# Shaping a minibinder for a bacterial immunity protein

The surface this binder covers is mostly helical, with tyrosines and a cysteine at its center, an acidic patch to one side and polar loops nearby. It belongs to a contact-dependent growth inhibition system immunity protein from Nocardiopsaceae.

Target sequence, possibly one domain of the protein: METPEEKYKNLSYLFNCYLHQDWTIEGENLSEVFDSSQALQNLSGGIQREAETLLAEEYDNQFLDDIFFGQWGAGYEPEADGLDDWQHVLKEIVRYCDRYTEVE

The 93-residue minibinder meets it with helices 2 and 3.

Starting sequence: SNNTPEDEELIEKLREILKRALEKLEEYEREGPDEIYEQAIKIIKRFLNGEHTRREAKNYLTRVIVGLEQMEPPEDIEEILQELKELQKEFNQ

Backbone model:
Amino acid sequence: METPEEKYKNLSYLFNCYLHQDWTIEGENLSEVFDSSQALQNLSGGIQREAETLLAEEYDNQFLDDIFFGQWGAGYEPEADGLDDWQHVLKEIVRYCDRYTEVE
Amino acid sequence: SNNTPEDEELIEKLREILKRALEKLEEYEREGPDEIYEQAIKIIKRFLNGEHTRREAKNYLTRVIVGLEQMEPPEDIEEILQELKELQKEFNQ
């Protein structure tokens, strides 16, 4: 049985270690953070699958706030990329990950 | 915000563990490039170079735990990871 930490391990890594409270030192926006990190690019397949899985759960915004801000310590907010909510952030993450998984 | 003496004791325990972690991670990094090790080293150095509230220290502790778990840690790093998880329980009280 997969624990939440195992199920979303790569997303947790993205948010804890890159999109943290001082995340702008890692990049100016979500795309730049991905483009600047070989580690994230190498993990893009796992990040994408997990983002798709989380989207499929169709959690409301308050529940996603609790995950991202509460459990994963995000400092990044959807507004940083002009996005309406966490659902749109997850969709953008899926899109960005295509950049690194399709070519390879 | 002001740390209590108990807060400072927890933060100092974390500082001591992270100094050991940094030494080991830097040894592994010298053996070959690994960006996951580099990100963990960056996080640890930022913690060690600053002053922190209990809440900030707890956030750093979580970042390091998650960062180390992302790699398949060798036995000596796994031992440090266990120490960090035990300390995390104290922070959560």
């Amino acid at each position: 049985m997969e624990t939440p930490e195992e199920k979303y391990k790569n997303l947790s890594y993205l948010f804890n270690c890159y999109l943290h409270q001082d995340w702008t030192i890692e990049g100016e926006n979500l795309s730049e953070v991905f483009d600047s990190s070989q580690a994230l690019q190498n993990l893009s397949g796992g990040i994408q699958r997990e983002a798709e899985t989380l989207l499929a759960e169709e959690y409301d915004n308050q529940f996603l706030d609790d995950i991202f801000f509460g459990q994963w310590g995000a400092g990044y907010e959807p507004e940083a990329d002009g996005l309406d909510d966490w659902q749109h952030v997850l969709k953008e993450i899926v899109r960005y990950c295509d950049r690194y998984t399709e070519v390879e | 915000s002001n740390n209590t003496p108990e807060d400072e004791e927890l933060i100092e325990k974390l500082r001591e563990i992270l100094k050991r972690a940094l030494e080991k991670l830097e040894e592994y990094e010298r053996e070959g490039p690994d960006e996951i090790y580099e990100q963990a080293i960056k996080i640890i150095k930022r913690f060690l170079n600053g002053e922190h509230t209990r809440r900030e220290a707890k956030n750093y502790l979580t970042r390091v735990i998650v960062g180390l778990e992302q790699m398949e840690p060798p036995e000596d790093i796994e031992e440090i990871l266990q120490e960090l998880k035990e300390l995390q329980k104290e922070f959560n009280q």

All structures and binding effects here are predicted by computer, not measured in a laboratory. Each design is compared with the baseline, the best binder so far. Residues belong to the binder unless identified as the target's.

## 1. R46F

R46F, in helix 2, is predicted to be very harmful. Arginine rests against target I25, whereas the phenylalanine variant cannot be placed reliably. An aromatic ring may be a poor match for this acidic neighborhood, and R46 stays.

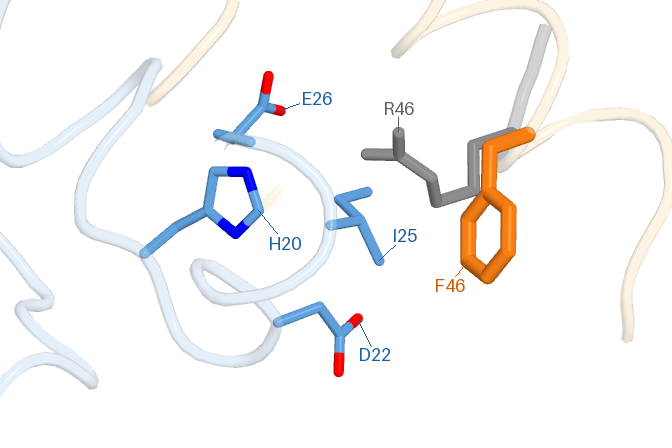
R46F overlaid on the earlier pose, with the old side chain gray, the new one orange and target H20, D22, I25 and E26 blue. Each close-up shows one of several predicted models, with close polar atoms joined by dashes; the text counts only contacts that most of the models share.

## 2. I36F

With I36F in helix 2, predicted affinity increases. Isoleucine only grazes target Y13 and A39; phenylalanine settles against both and reaches target L43, probably filling a hydrophobic gap. R46 also gains a salt bridge to target D22. This becomes the baseline.

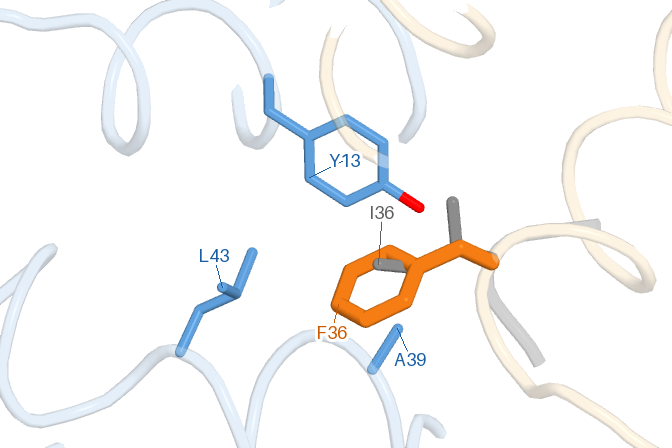
I36F beside target Y13, A39 and L43.

## 3. R63V/Q70M

The helix 3 pair R63V/Q70M is predicted to be harmless, without helping. Valine keeps contact with target N16 and trades target H20 for C17. Methionine loses the hydrogen bond to target N10 but lies against target K9, Y13 and L43. Gains and losses may cancel, and the baseline stands.

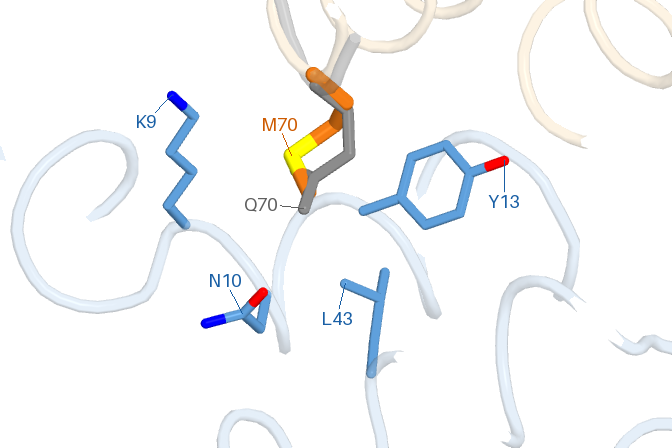
Q70M among target K9, N10, Y13 and L43.

## 4. Q39L/K42V

Predicted affinity decreases sharply with Q39L/K42V in helix 2. Q39 hydrogen-bonds to the target's C17 backbone and E26, while K42 forms a salt bridge with that same glutamate. Their nonpolar replacements can do neither, which may explain why the binder shifts to another pose. Neither is kept.

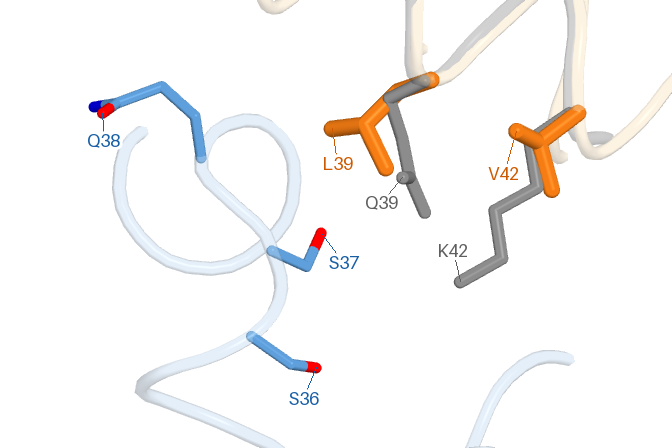
Q39L/K42V near target S36, S37 and Q38, with the old binder overlaid on the new pose.

## 5. E23P/Q39K

E23P/Q39K leaves predicted affinity about level and is set aside. Position 23, in helix 1, has no lasting target contact either way. K39 keeps the bond to the target's C17 backbone and forms a salt bridge with target E26, perhaps offsetting the bridges that K42 and R46 lose.

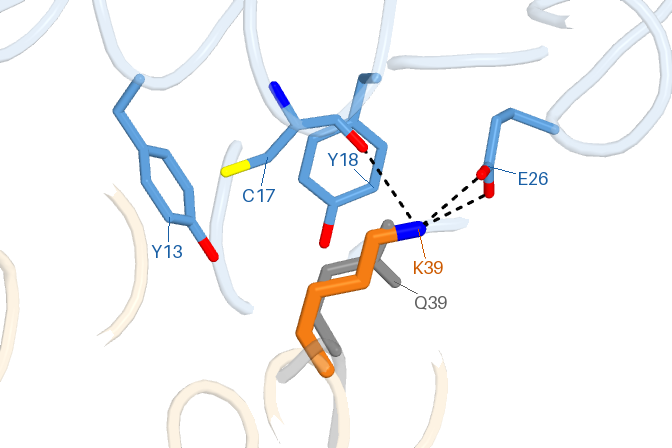
Q39K with target Y13, C17, Y18 and E26.

## 6. N59R/G67A

N59R/G67A, in helix 3, is predicted to be helpful. Arginine reaches target G73, where asparagine had no stable partner. Alanine, like glycine, only brushes target Y13 and C17, though it may steady the helix. Either could be responsible, and both join the baseline.

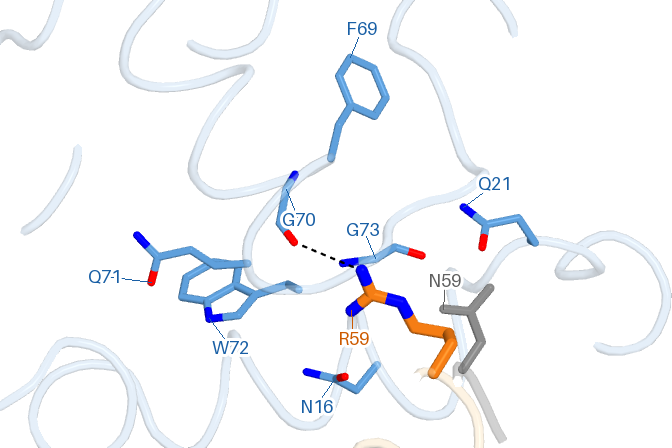
N59R near target N16, Q21 and F69 through G73.

## 7. R46I/R63F

The R46I/R63F design is predicted to bind far worse and is dropped. Isoleucine still touches target D22 and I25 but cannot form a salt bridge. Phenylalanine extends position 63's contacts from target H20 to target N16, Q21 and G73, while Q70 loses target N10 and L43. The added packing apparently cannot cover the losses.

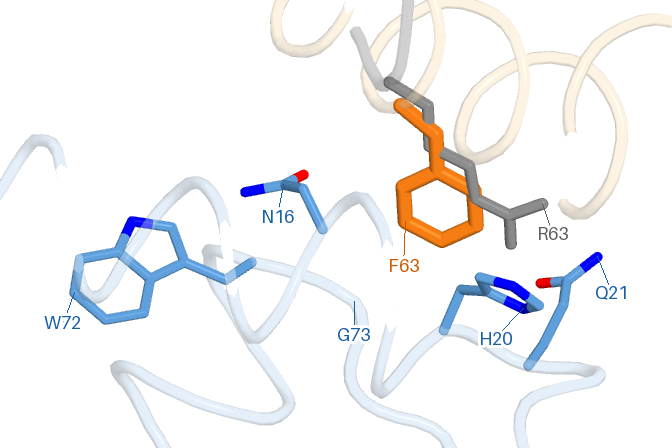
R63F amid target N16, H20, Q21, W72 and G73.

## 8. R46K/R59W

R46K/R59W brings a large decrease in predicted affinity. Lysine keeps the positive charge yet loses target D22 and I25, hinting that arginine's reach and shape matter. Tryptophan moves position 59 from target G73 to target H20 and D22. The blame cannot be divided, and both arginines stay.

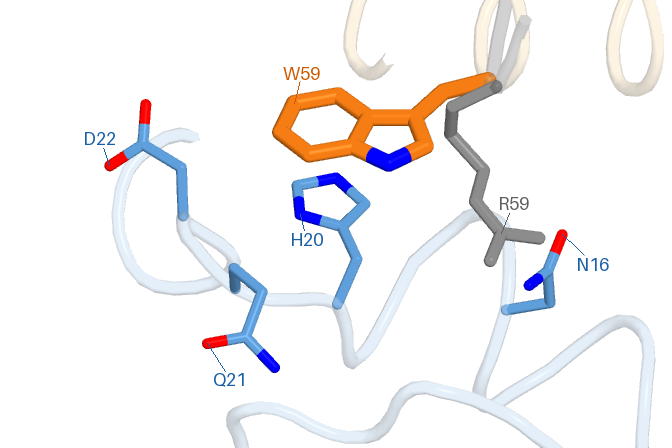
R59W near target N16, H20, Q21 and D22, with the old binder overlaid on the new pose.

## 9. Y60R/R63N

With Y60R/R63N in helix 3, the design is predicted to bind better. Arginine gives the previously idle position 60 a salt bridge to target D22. Position 63 exchanges packing against target H20 for hydrogen bonds to target Q21 and N16, including the latter's backbone. R59 also bonds to target N16, suggesting a well-matched polar network. Both mutations carry forward.

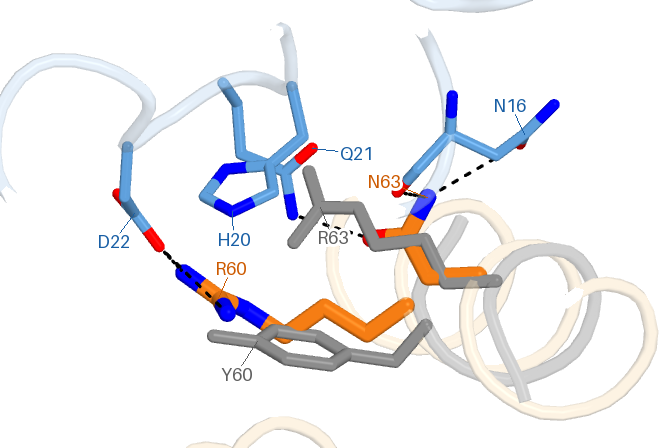
Y60R/R63N facing target N16, H20, Q21 and D22.

## 10. R60Y/Q70I

R60Y/Q70I is predicted to be neutral, so the baseline holds. The salt bridge to target D22 and the hydrogen bond to target N10 disappear, while isoleucine still covers target Y13 and L43. Neither polar link seems essential.

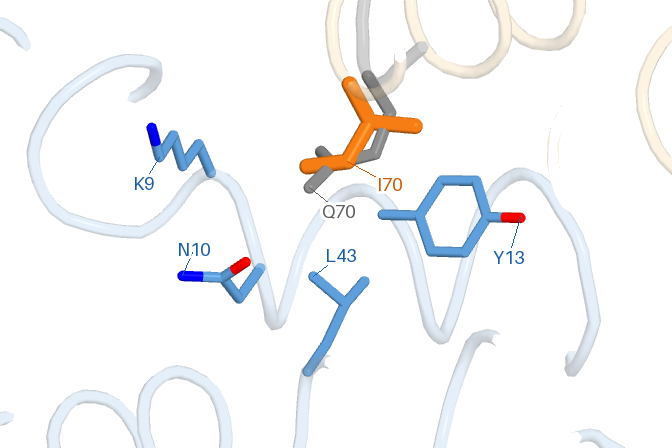
Q70I beside target K9, N10, Y13 and L43.

## 11. R59Q/A67Y

R59Q/A67Y is predicted to be severely harmful and is discarded. In the baseline, R59 engages target N16 and G73, and A67 skims target Y13 and C17. Tyrosine may be too bulky there, but the variant yields no dependable pose to check.

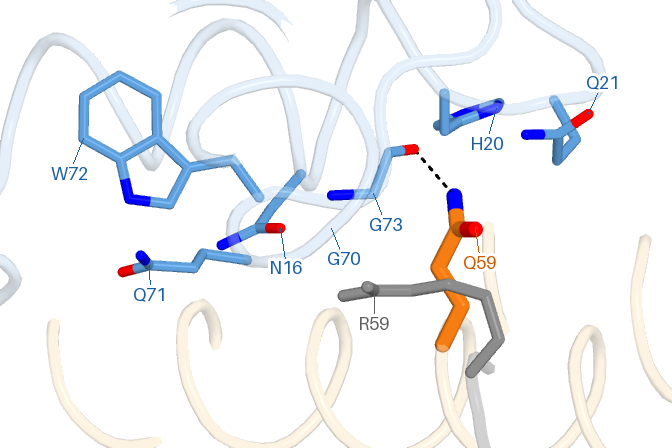
R59Q near target N16, H20, Q21 and G73.

## 12. R59N/Q70F

Predicted affinity decreases with R59N/Q70F. Asparagine touches target Q21 and G73 but lacks arginine's bond to target N16. Phenylalanine packs broadly yet cannot hydrogen-bond to target N10, and N63 loses its bond to target Q21. A thinner polar network is a plausible cause, and neither mutation is retained.

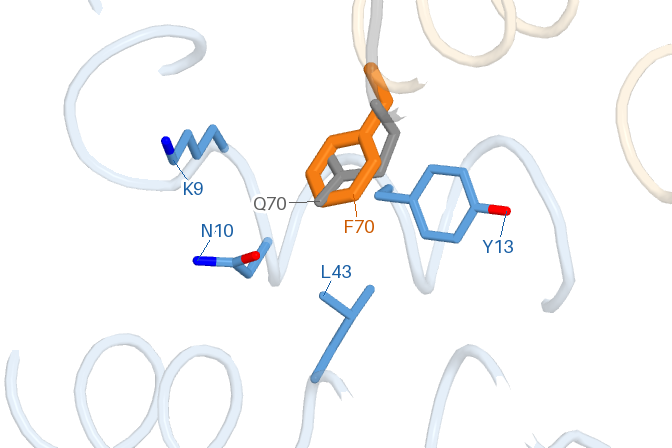
Q70F among target K9, N10, Y13 and L43.

## 13. E69W

E69W, in helix 3, is predicted to be harmless but no better, and is not adopted. Glutamate hardly reaches target K9, whereas tryptophan lies across target E5, E6 and K9. Covering these flexible, charged side chains probably earns little.

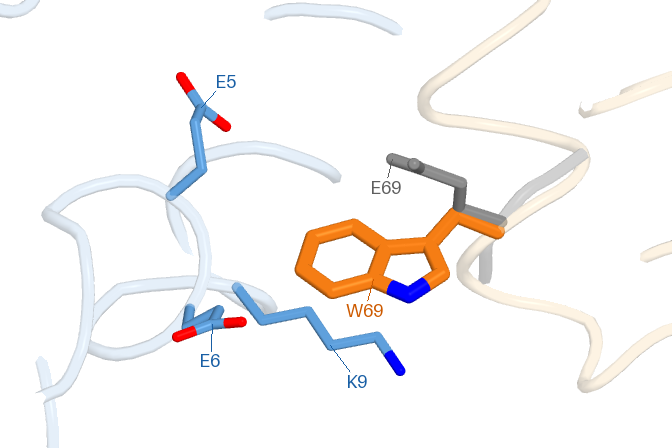
E69W alongside target E5, E6 and K9.

## 14. E35Y/Q70I

The E35Y/Q70I design is predicted to bind about as well as the baseline, which stays. In helix 2, tyrosine preserves contact with target Q38 and A39 but drops the hydrogen bond to target N42. Isoleucine again gives up target N10 while covering target Y13 and L43. Packing may suffice at both positions.

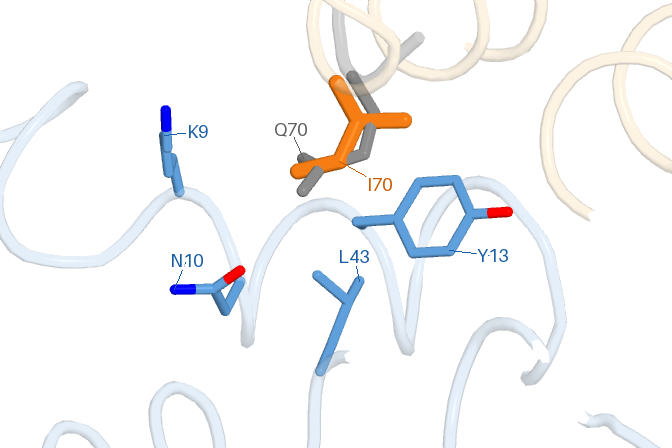
Q70I with target K9, N10, Y13 and L43.

## 15. E35Y/V66R

For E35Y/V66R, predicted affinity decreases steeply, and no trustworthy pose emerges. Since E35Y is tolerated in design 14, suspicion falls on V66R in helix 3. Valine nestles against target Y13, N16 and C17, where a long, charged side chain may not fit. The pair is dropped.

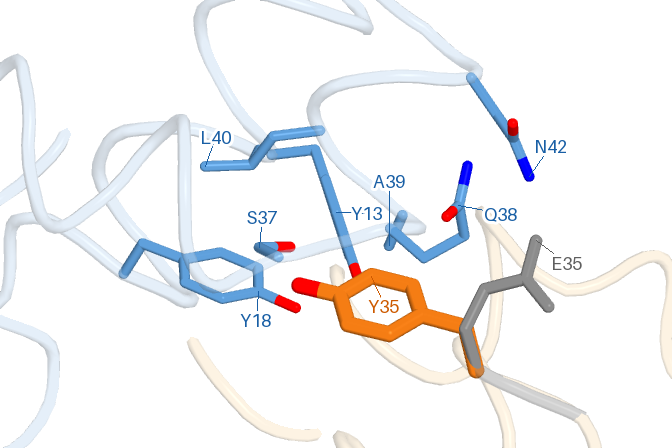
E35Y overlaid on the earlier pose, near target Q38, A39 and N42.

## 16. V66L/Q70W

V66L/Q70W is predicted to be strongly harmful and is left behind. Leucine keeps target N16 but leaves target Y13 and C17 for W72. Tryptophan covers target Y13 and L43 without glutamine's hydrogen bond. R59 and N63 lose their bonds to target N16 and Q21, respectively, as though the added bulk displaces helix 3.

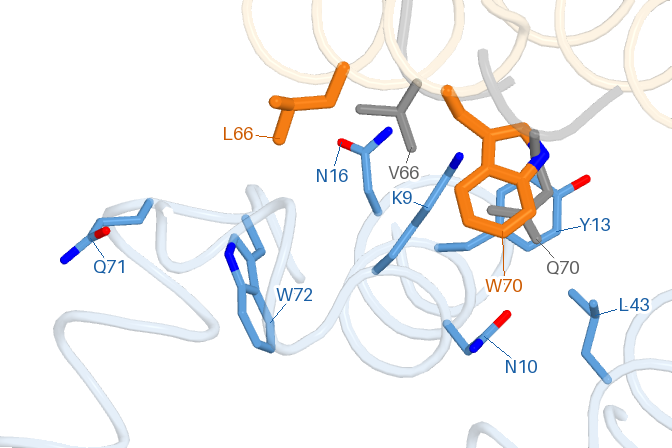
V66L/Q70W among target K9, Y13, N16, L43 and W72.

## 17. E69N/Q70N

With E69N/Q70N, the design is predicted to bind worse. N69 loses a faint contact with target K9, and N70 keeps target Y13 but seems too short for target N10 and L43. The bonds from R59 to target N16 and from N63 to target Q21 also vanish. The baseline is unchanged.

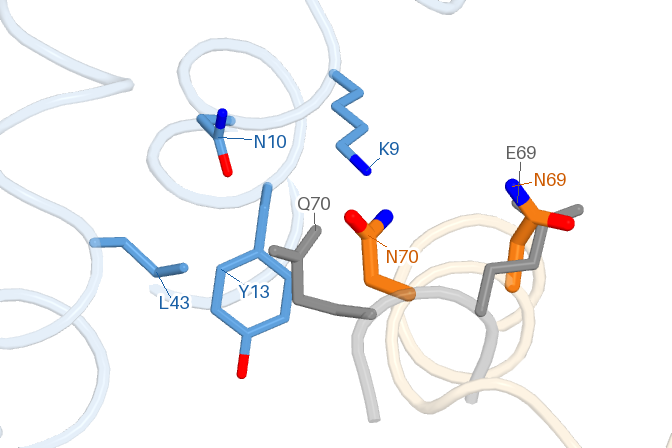
E69N/Q70N near target K9, N10, Y13 and L43.

## 18. R59Q/N63K

R59Q/N63K is predicted to be harmful and is not kept. Glutamine loses the bond to target N16. Lysine bonds to the target backbone at N16, W72 and G73, but forfeits asparagine's side-chain partners in hydrogen bonding, target N16 and Q21. The new links appear to be poor substitutes.

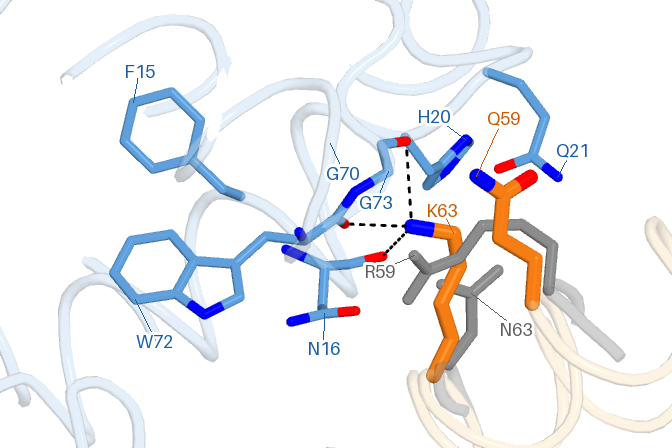
R59Q/N63K with target N16, H20, Q21, W72 and G73.

## What this target wants

The best design carries I36F/N59R/Y60R/R63N/G67A and is predicted to bind far better than the start.

Final sequence: SNNTPEDEELIEKLREILKRALEKLEEYEREGPDEFYEQAIKIIKRFLNGEHTRREAKRRLTNVIVALEQMEPPEDIEEILQELKELQKEFNQ

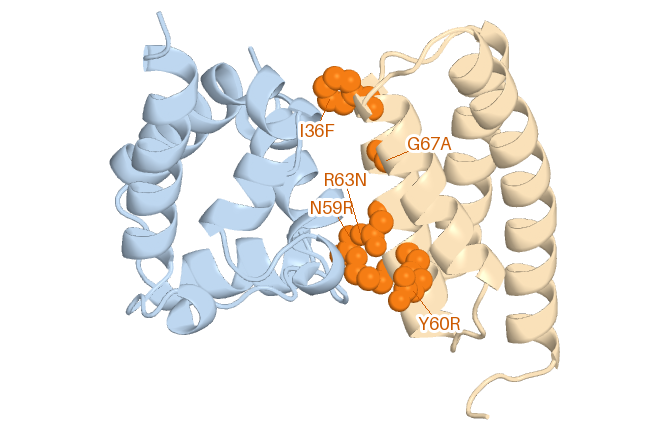
The final complex, with the target pale blue, the binder pale orange and mutated side chains as orange spheres.

At the center, the predictions favor fitted hydrophobic packing: aromatic F36 against target Y13, A39 and L43, with I43 and compact V66 on target C17. Designs that enlarge V66 or A67 fare much worse, although each carries a second mutation.

Around that core, they favor polar partners. Q39 and K42 engage target E26, and R46 lies by target D22 and I25. R59 and N63 hydrogen-bond to target N16, with N63 also reaching target Q21. R60 adds a salt bridge that appears dispensable.

The edges look more forgiving. Positions 35 and 69 accept aromatics without predicted gain. Position 70 tolerates glutamine, methionine or isoleucine, while asparagine and aromatics there appear only in losing pairs. The predictions argue most against replacing R46, making Q39 and K42 both nonpolar, crowding helix 3 or disturbing the R59 and N63 network.